The target is a thioredoxin family protein from Gammaproteobacteria: AGQPVLLDWYADWCISCKVIEHEVLNAAQVQPQLAAFKLLRFDISASNAEQRSLLDRYQLFGPPALLFFAANGSEITADRVIGEINAGEFAQILTRVRGKLGL

The starting antibody Fv, numbered sequentially along each chain: VH: DVQLQESGPSLVKPSQTLSLTCSVTGDSITNNAWSWIRKFPGNRLEYMGYVFNRRSLNYNPSLKSRISITRDTSKNQYYLDLNSVTTEDTATYYCANGLMAYWGQGTLVTVSA VL: DIVLTQSPATLSVTPGNSVSLSCRASQSDGLPLHWYQQKSHESPRLLIKFIDILNSGIPSRFSGSGSGTDFTLSINSVETEDFGMYFCQQTGNYLATFGGGTKLEIK

Folding the sequences together gives this model.
Amino acid sequence: AGQPVLLDWYADWCISCKVIEHEVLNAAQVQPQLAAFKLLRFDISASNAEQRSLLDRYQLFGPPALLFFAANGSEITADRVIGEINAGEFAQILTRVRGKLGL
Amino acid sequence: DVQLQESGPSLVKPSQTLSLTCSVTGDSITNNAWSWIRKFPGNRLEYMGYVFNRRSLNYNPSLKSRISITRDTSKNQYYLDLNSVTTEDTATYYCANGLMAYWGQGTLVTVSA
Amino acid sequence: DIVLTQSPATLSVTPGNSVSLSCRASQSDGLPLHWYQQKSHESPRLLIKFIDILNSGIPSRFSGSGSGTDFTLSINSVETEDFGMYFCQQTGNYLATFGGGTKLEIK
Repeated sequence: AGQPVLLDWYADWCISCKVIEHEVLNAAQVQPQLAAFKLLRFDISASNAEQRSLLDRYQLFGPPALLFFAANGSEITADRVIGEINAGEFAQILTRVRGKLGL
Repeated sequence: DVQLQESGPSLVKPSQTLSLTCSVTGDSITNNAWSWIRKFPGNRLEYMGYVFNRRSLNYNPSLKSRISITRDTSKNQYYLDLNSVTTEDTATYYCANGLMAYWGQGTLVTVSA
Repeated sequence: DIVLTQSPATLSVTPGNSVSLSCRASQSDGLPLHWYQQKSHESPRLLIKFIDILNSGIPSRFSGSGSGTDFTLSINSVETEDFGMYFCQQTGNYLATFGGGTKLEIK
């Protein structure tokens, strides 16, 4: 609602999610670019029926995943990040997404 | 209605590279992850890896030194290259979308001298 | 690495009876688990996704359940078209793993 969103799909049991949080999202080349986005997290650790239904709706096979939404709520599907990514690669994605959004 | 179809050689000699193509219709390959899976004699399935885009891909660790999965968005196709094959790579190879709800028909590849 | 162990390896059943197929994961990380059917000379067919969600077009006699490391595919009133191989699969990390399969055959 008025700000672009980065949606972080996360679970406590997801080792790759923890690596992304510590080594990618916290990286010096990434952190300043995240200021353009509202950072939201779906925690699917419980693996309950609602969480499984959300994964099905977004057509995700599980965490880790990082999804981008424009301020109007529409998803920039082509720039989804699924699976592992390093900080340099994610910084490049952030630059491209910000460019598409005029940020 | 997403449809996938594998194509490529049915016979490959040991030490050569196995190269397969998956042609996708009914969806753009830019909007999903795309996988290769193989079925060995004896009904064992092995997930080989996926490609989503040039920066989001991964491979089964047992294959990592010799596998490459790539895509060509202009042709709506993605590819498997498996280097240095042996007779143990004889299998039926399937392409599938990222959730593996849609599978190709499969193509048998025999590795034999 | 997570290993999925399916049991029994072969299950013989008379049509009309109900069966349960087991899939056990070597460790529990809350990973989503899926079930596939593969008949002779056909591609695998997704039956159940995310433990208990029936895939579109799959008869309601199929259902899934389980948690932790123990998962079950149930078929109520097996029909002759149901015979074939059944595989479980996890997709909780970015690489999938398949179980060894259970063959469902006519008794």

All structures and outcomes here are computed predictions, with no binding measurements behind them.

## Trial 1: light-chain D29V

Light-chain D29V scores below the starting design, which remains the working design. The aspartate only grazes target W13, yet with valine the model cannot place the antibody reliably. So faint a contact does not explain the drop, though this loop may prefer a polar residue to a branched, greasy one.

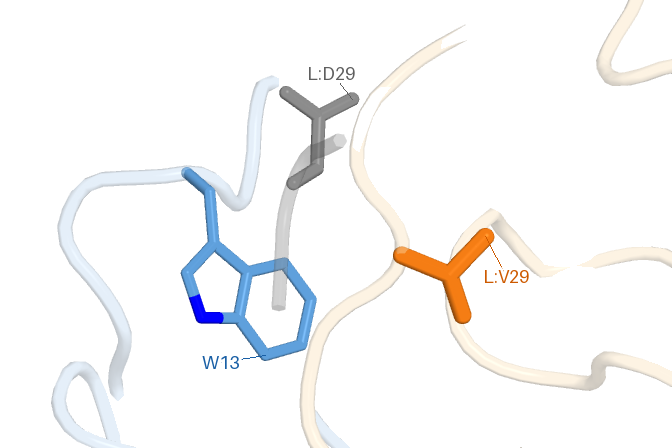
Light-chain D29V near target W13, overlaid on the earlier pose, with the old side chain gray, the new one orange and target residues blue. Only one of the repeated predictions is pictured each time, with dashes for its possible hydrogen bonds; the description keeps to bonds found in a majority of the models.

## Trial 2: light-chain Y94Q

With light-chain Y94Q, the variant scores below the working design and is dropped. Tyrosine rests against target P64 and G83, while glutamine leaves the binding arrangement uncertain. These target loops probably suit a broad ring better than a slim, flexible amide.

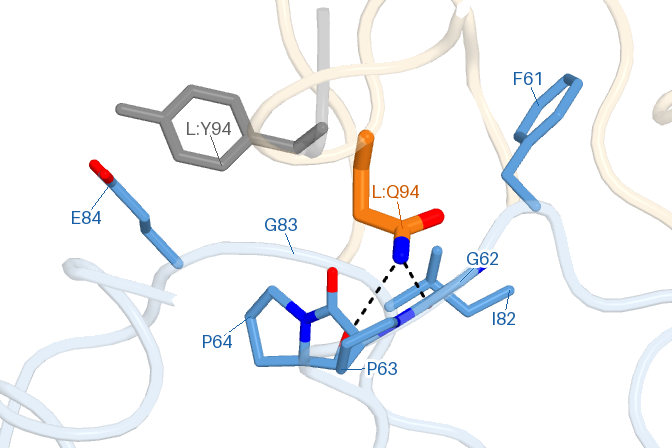
Light-chain Y94Q among target F61, G62, P64, I82 and G83.

## Trial 3: heavy-chain F52Y

Heavy-chain F52Y scores above the working design and is carried forward. The ring still lies against target R80 and I82, and its new hydroxyl hydrogen-bonds to the backbone of target T77. Nearby, heavy-chain N31 gains a hydrogen bond to target T77, and heavy-chain N53 bonds to the backbone of target A78 and R80. The benefit may come from this whole neighborhood settling into place.

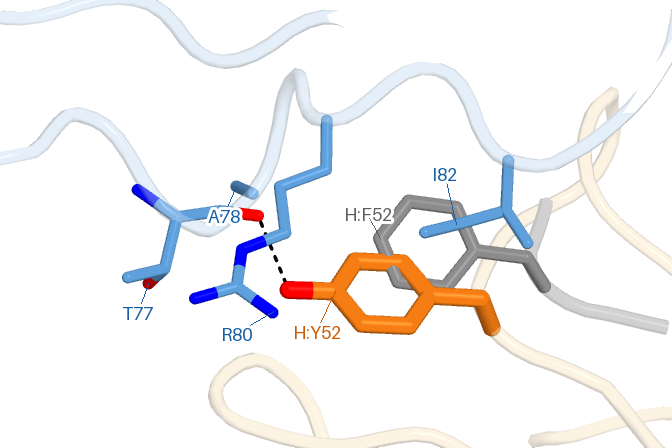
Heavy-chain F52Y beside target T77, A78, R80 and I82.

## Trial 4: heavy-chain S56W

The replacement heavy-chain S56W scores far below the working design and is discarded. Serine tucks against target I82 and hydrogen-bonds to its backbone. With tryptophan, no dependable complex emerges, likely because so close an approach leaves no room for a double ring.

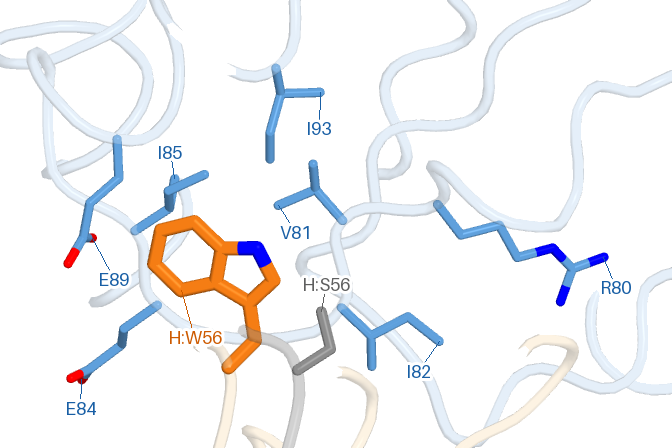
Heavy-chain S56W with target R80, V81, I82 and I85.

## Trial 5: heavy-chain G98R and light-chain D52Y

Together, heavy-chain G98R and light-chain D52Y score far below the working design, and neither is kept. Beforehand, the glycine brushes target F61 and the aspartate forms a salt bridge with target R52. Afterward, the antibody's placement is unclear. Crowding by arginine and loss of the charge pair are both plausible causes, but this trial cannot separate them.

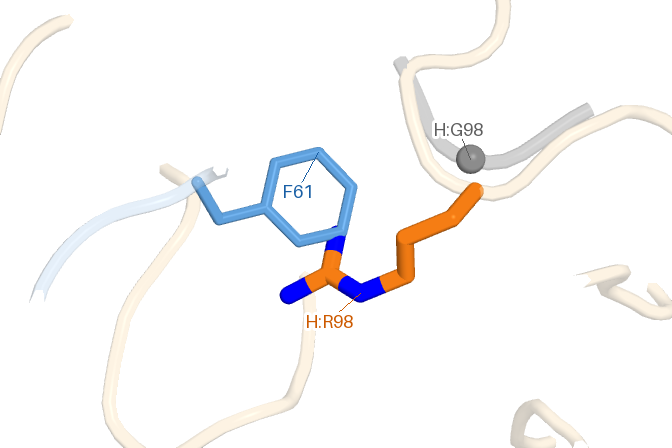
Heavy-chain G98R near target F61, overlaid on the earlier pose.

## Trial 6: heavy-chain N53R

Heavy-chain N53R scores far below the working design, so asparagine stays. It hydrogen-bonds to the backbone of target A78 and R80, whereas the arginine variant finds no convincing fit. Backbone groups have little freedom to move toward a partner, and a long, charged side chain probably overshoots them.

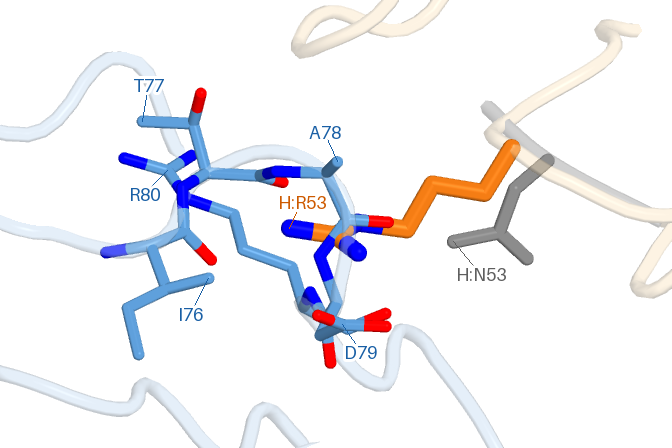
Heavy-chain N53R, overlaid on the earlier pose, beside target residues I76 through R80.

## Trial 7: light-chain N93Q

Light-chain N93Q scores about level with the working design and is not adopted. Asparagine only skims target S16, and the longer glutamine makes no lasting contact. Trading one amide for another at the fringe seems to matter little.

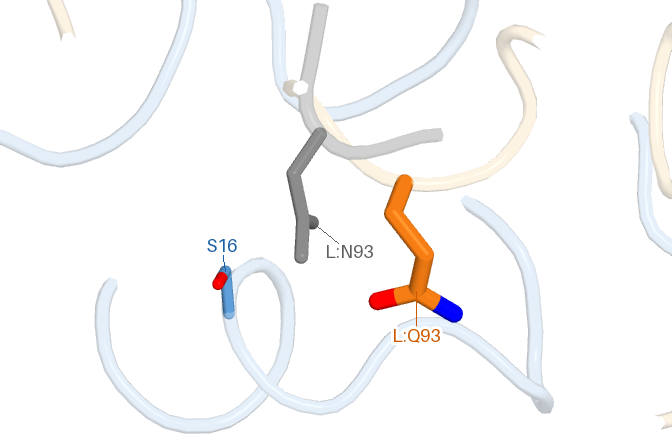
Light-chain N93Q near target S16.

## Trial 8: heavy-chain R55F

The heavy-chain R55F variant scores above the working design and takes its place. Arginine has a mixed role here: it leans on target E89 and I93, forms a salt bridge with E89 and hydrogen-bonds to target Q92, but it also sits near the positive charge of target R96.

Phenylalanine gives up the polar bonds and lies against target I85, E89, Q92 and I93. Meanwhile, heavy-chain Y52 settles onto target T77, and heavy-chain N31 loses its hydrogen bond there. Broader packing and relief from repulsion appear to outweigh the lost bonds.

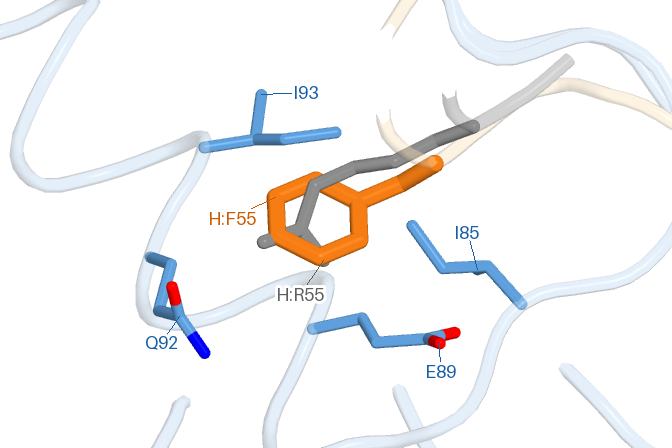
Heavy-chain R55F with target I85, E89, Q92 and I93.

## Trial 9: heavy-chain N53Y and light-chain T91K

Pairing heavy-chain N53Y with light-chain T91K gives a variant that scores far below the working design. Both are dropped. The asparagine bonds to the backbone of target A78 and R80, and the threonine sits against target F61, but their replacements yield no trustworthy pose. Tyrosine may be too bulky for the first site, lysine may bury a charge at the second, or both.

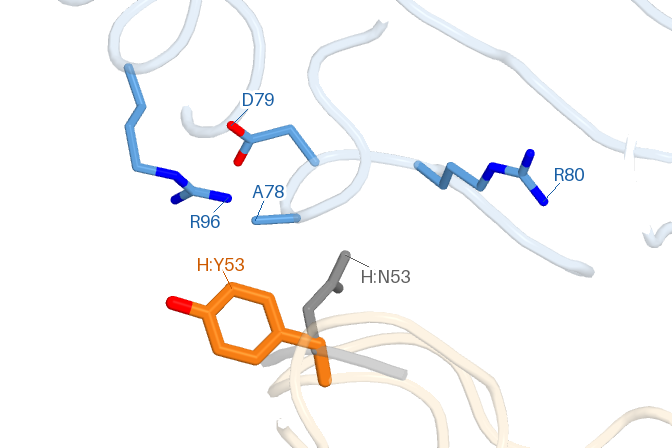
Heavy-chain N53Y with target A78, D79, R80 and R96.

## Trial 10: light-chain I51M

Light-chain I51M scores about the same as the working design, which keeps isoleucine. Isoleucine presses against target R52, while methionine hardly reaches it, and heavy-chain F55 also slips off target I85. Neither contact appears to be decisive.

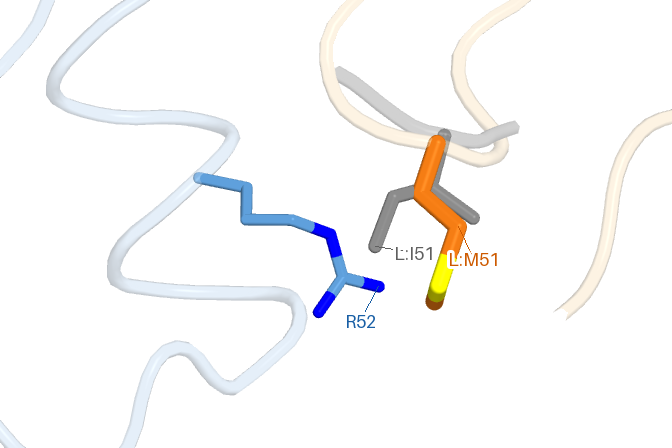
Light-chain I51M beside target R52.

## Trial 11: heavy-chain Y52W and light-chain I51D

The combination of heavy-chain Y52W and light-chain I51D scores below the working design and is set aside. Tryptophan preserves tyrosine's backbone hydrogen bond to target T77 and its packing against target T77, R80 and I82. Aspartate stays against target R52 and adds a salt bridge.

Those local contacts do not account for the decline. Elsewhere, heavy-chain R54 now lies near the like-charged target R96, and heavy-chain F55 loses target I85. The repulsion may contribute, but neither replacement can be singled out.

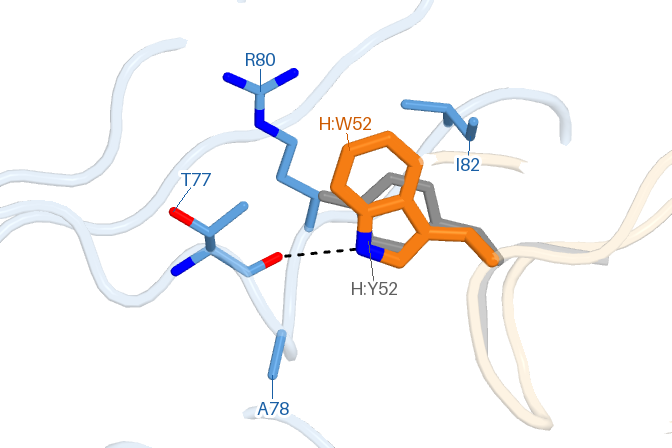
Heavy-chain Y52W beside target T77, A78, R80 and I82.

## Trial 12: heavy-chain R54E and light-chain Y94W

Together, heavy-chain R54E and light-chain Y94W score above the working design, and both are carried forward. The arginine only grazes target Q92, whereas glutamate forms a salt bridge with target R96.

In the light chain, tyrosine by now contacts target F61, G62, P64 and I82. Tryptophan instead covers target L60, F61 and I82, keeping a hydrogen bond to the backbone of target G62. Light-chain F50 also reaches target F61, while heavy-chain F55 leaves target I85. Better charge matching and fuller hydrophobic burial could both help, and their shares are unknown.

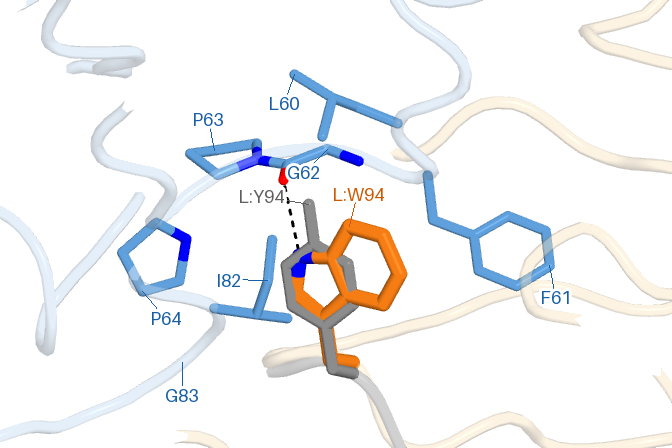
Light-chain Y94W among target L60, F61, G62, P64 and I82.

## Trial 13: heavy-chain Y52F

Heavy-chain Y52F scores on a par with the working design, so tyrosine remains. Phenylalanine loses the hydrogen bond to the backbone of target T77, but rests against that residue and retains target A78, R80 and I82. The hydroxyl that helps in trial 3 now seems dispensable, perhaps because the replacements at heavy-chain 54 and 55 help hold the loop.

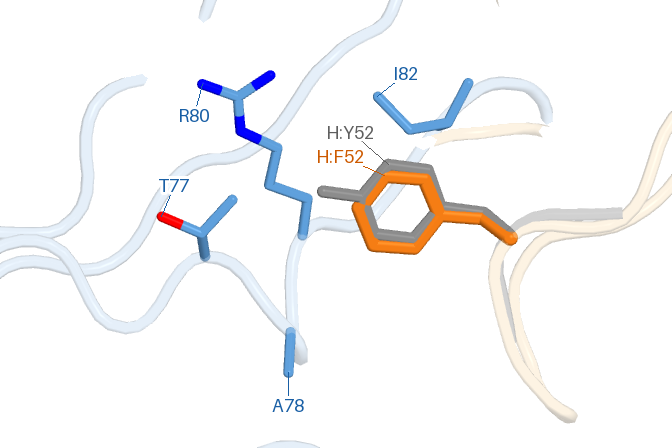
Heavy-chain Y52F beside target T77, A78, R80 and I82.

## Trial 14: heavy-chain Y52F and light-chain D29N

With heavy-chain Y52F and light-chain D29N, the variant scores roughly even with the working design, and neither is adopted. Phenylalanine again trades the hydrogen bond to target T77 for packing. Asparagine, like the similarly shaped aspartate, merely brushes target W13.

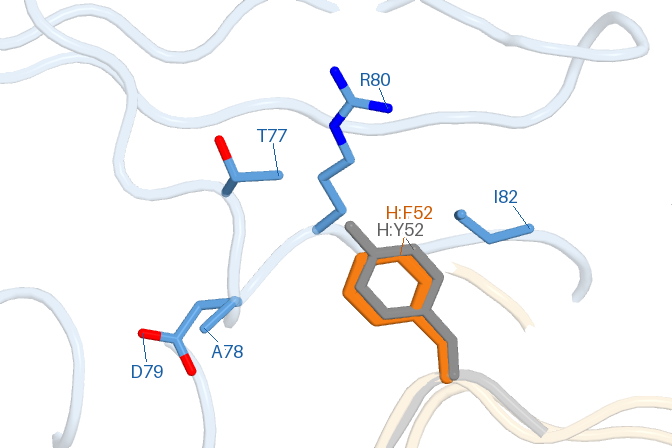
Heavy-chain Y52F with target T77, A78, D79, R80 and I82.

## Trial 15: light-chain D29N

On its own, light-chain D29N scores about level with the working design and is not kept. The faint touch on target W13 fades, and light-chain N93 gains a hydrogen bond to target E84. Set beside the valine result, this suggests that shape or polarity matters more here than negative charge.

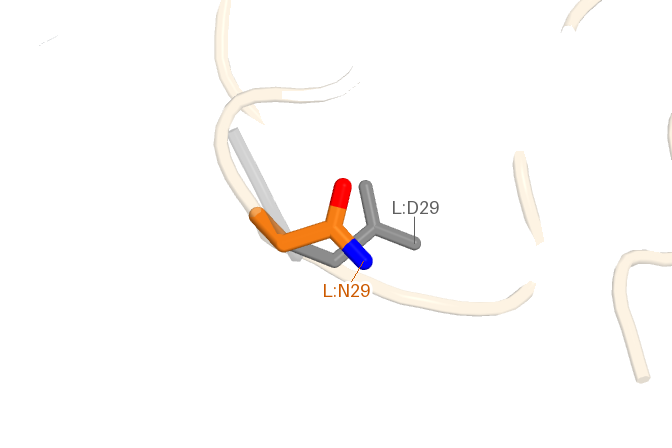
Light-chain D29N, with no target residue close enough to draw.

## Trial 16: light-chain D52Q

Light-chain D52Q scores much the same as the working design, which stays unchanged. The salt bridge to target R52 becomes a hydrogen bond, so a neutral polar partner seems sufficient for this arginine.

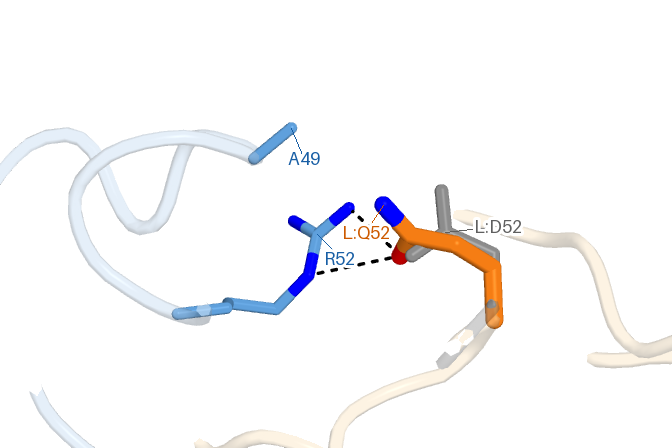
Light-chain D52Q near target A49 and R52.

## What this target wants

The best design carries heavy-chain F52Y, R54E and R55F plus light-chain Y94W. It scores far above the starting design, and its interface is predicted with confidence.

Its sequence is: VH: DVQLQESGPSLVKPSQTLSLTCSVTGDSITNNAWSWIRKFPGNRLEYMGYVYNEFSLNYNPSLKSRISITRDTSKNQYYLDLNSVTTEDTATYYCANGLMAYWGQGTLVTVSA VL: DIVLTQSPATLSVTPGNSVSLSCRASQSDGLPLHWYQQKSHESPRLLIKFIDILNSGIPSRFSGSGSGTDFTLSINSVETEDFGMYFCQQTGNWLATFGGGTKLEIK

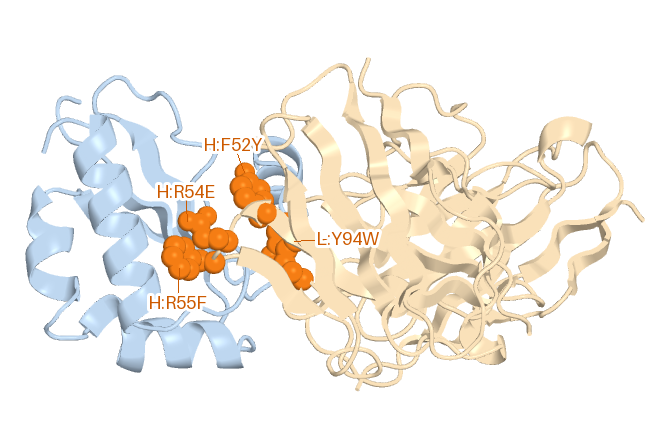
The final complex, with the target pale blue, the binder pale orange and side chains that differ from the start as orange spheres.

The predictions favor a heavy-chain loop that hydrogen-bonds to the target backbone between T77 and I82. That calls for short polar side chains at heavy-chain N53 and S56 and a ring at heavy-chain 52, where tyrosine and phenylalanine end up comparable. Along the target helix from E89 to R96, they favor phenylalanine at heavy-chain 55 and probably an acid at heavy-chain 54, though that is tested only in a pair.

Around target F61, the modelled interface is largely hydrophobic, drawing on heavy-chain L99 and M100 and light-chain F50, T91 and W94. A large aromatic that can also hydrogen-bond appears to suit light-chain 94. Nearby, light-chain K49 pairs with target D56, and target R52 accepts either aspartate or glutamine at light-chain 52.

The predictions argue against bulk at heavy-chain 53 and 56, positive charge facing target R96, glutamine at light-chain 94 and valine at light-chain 29. Long positive side chains beside target F61 also look risky, although that evidence comes only from paired replacements.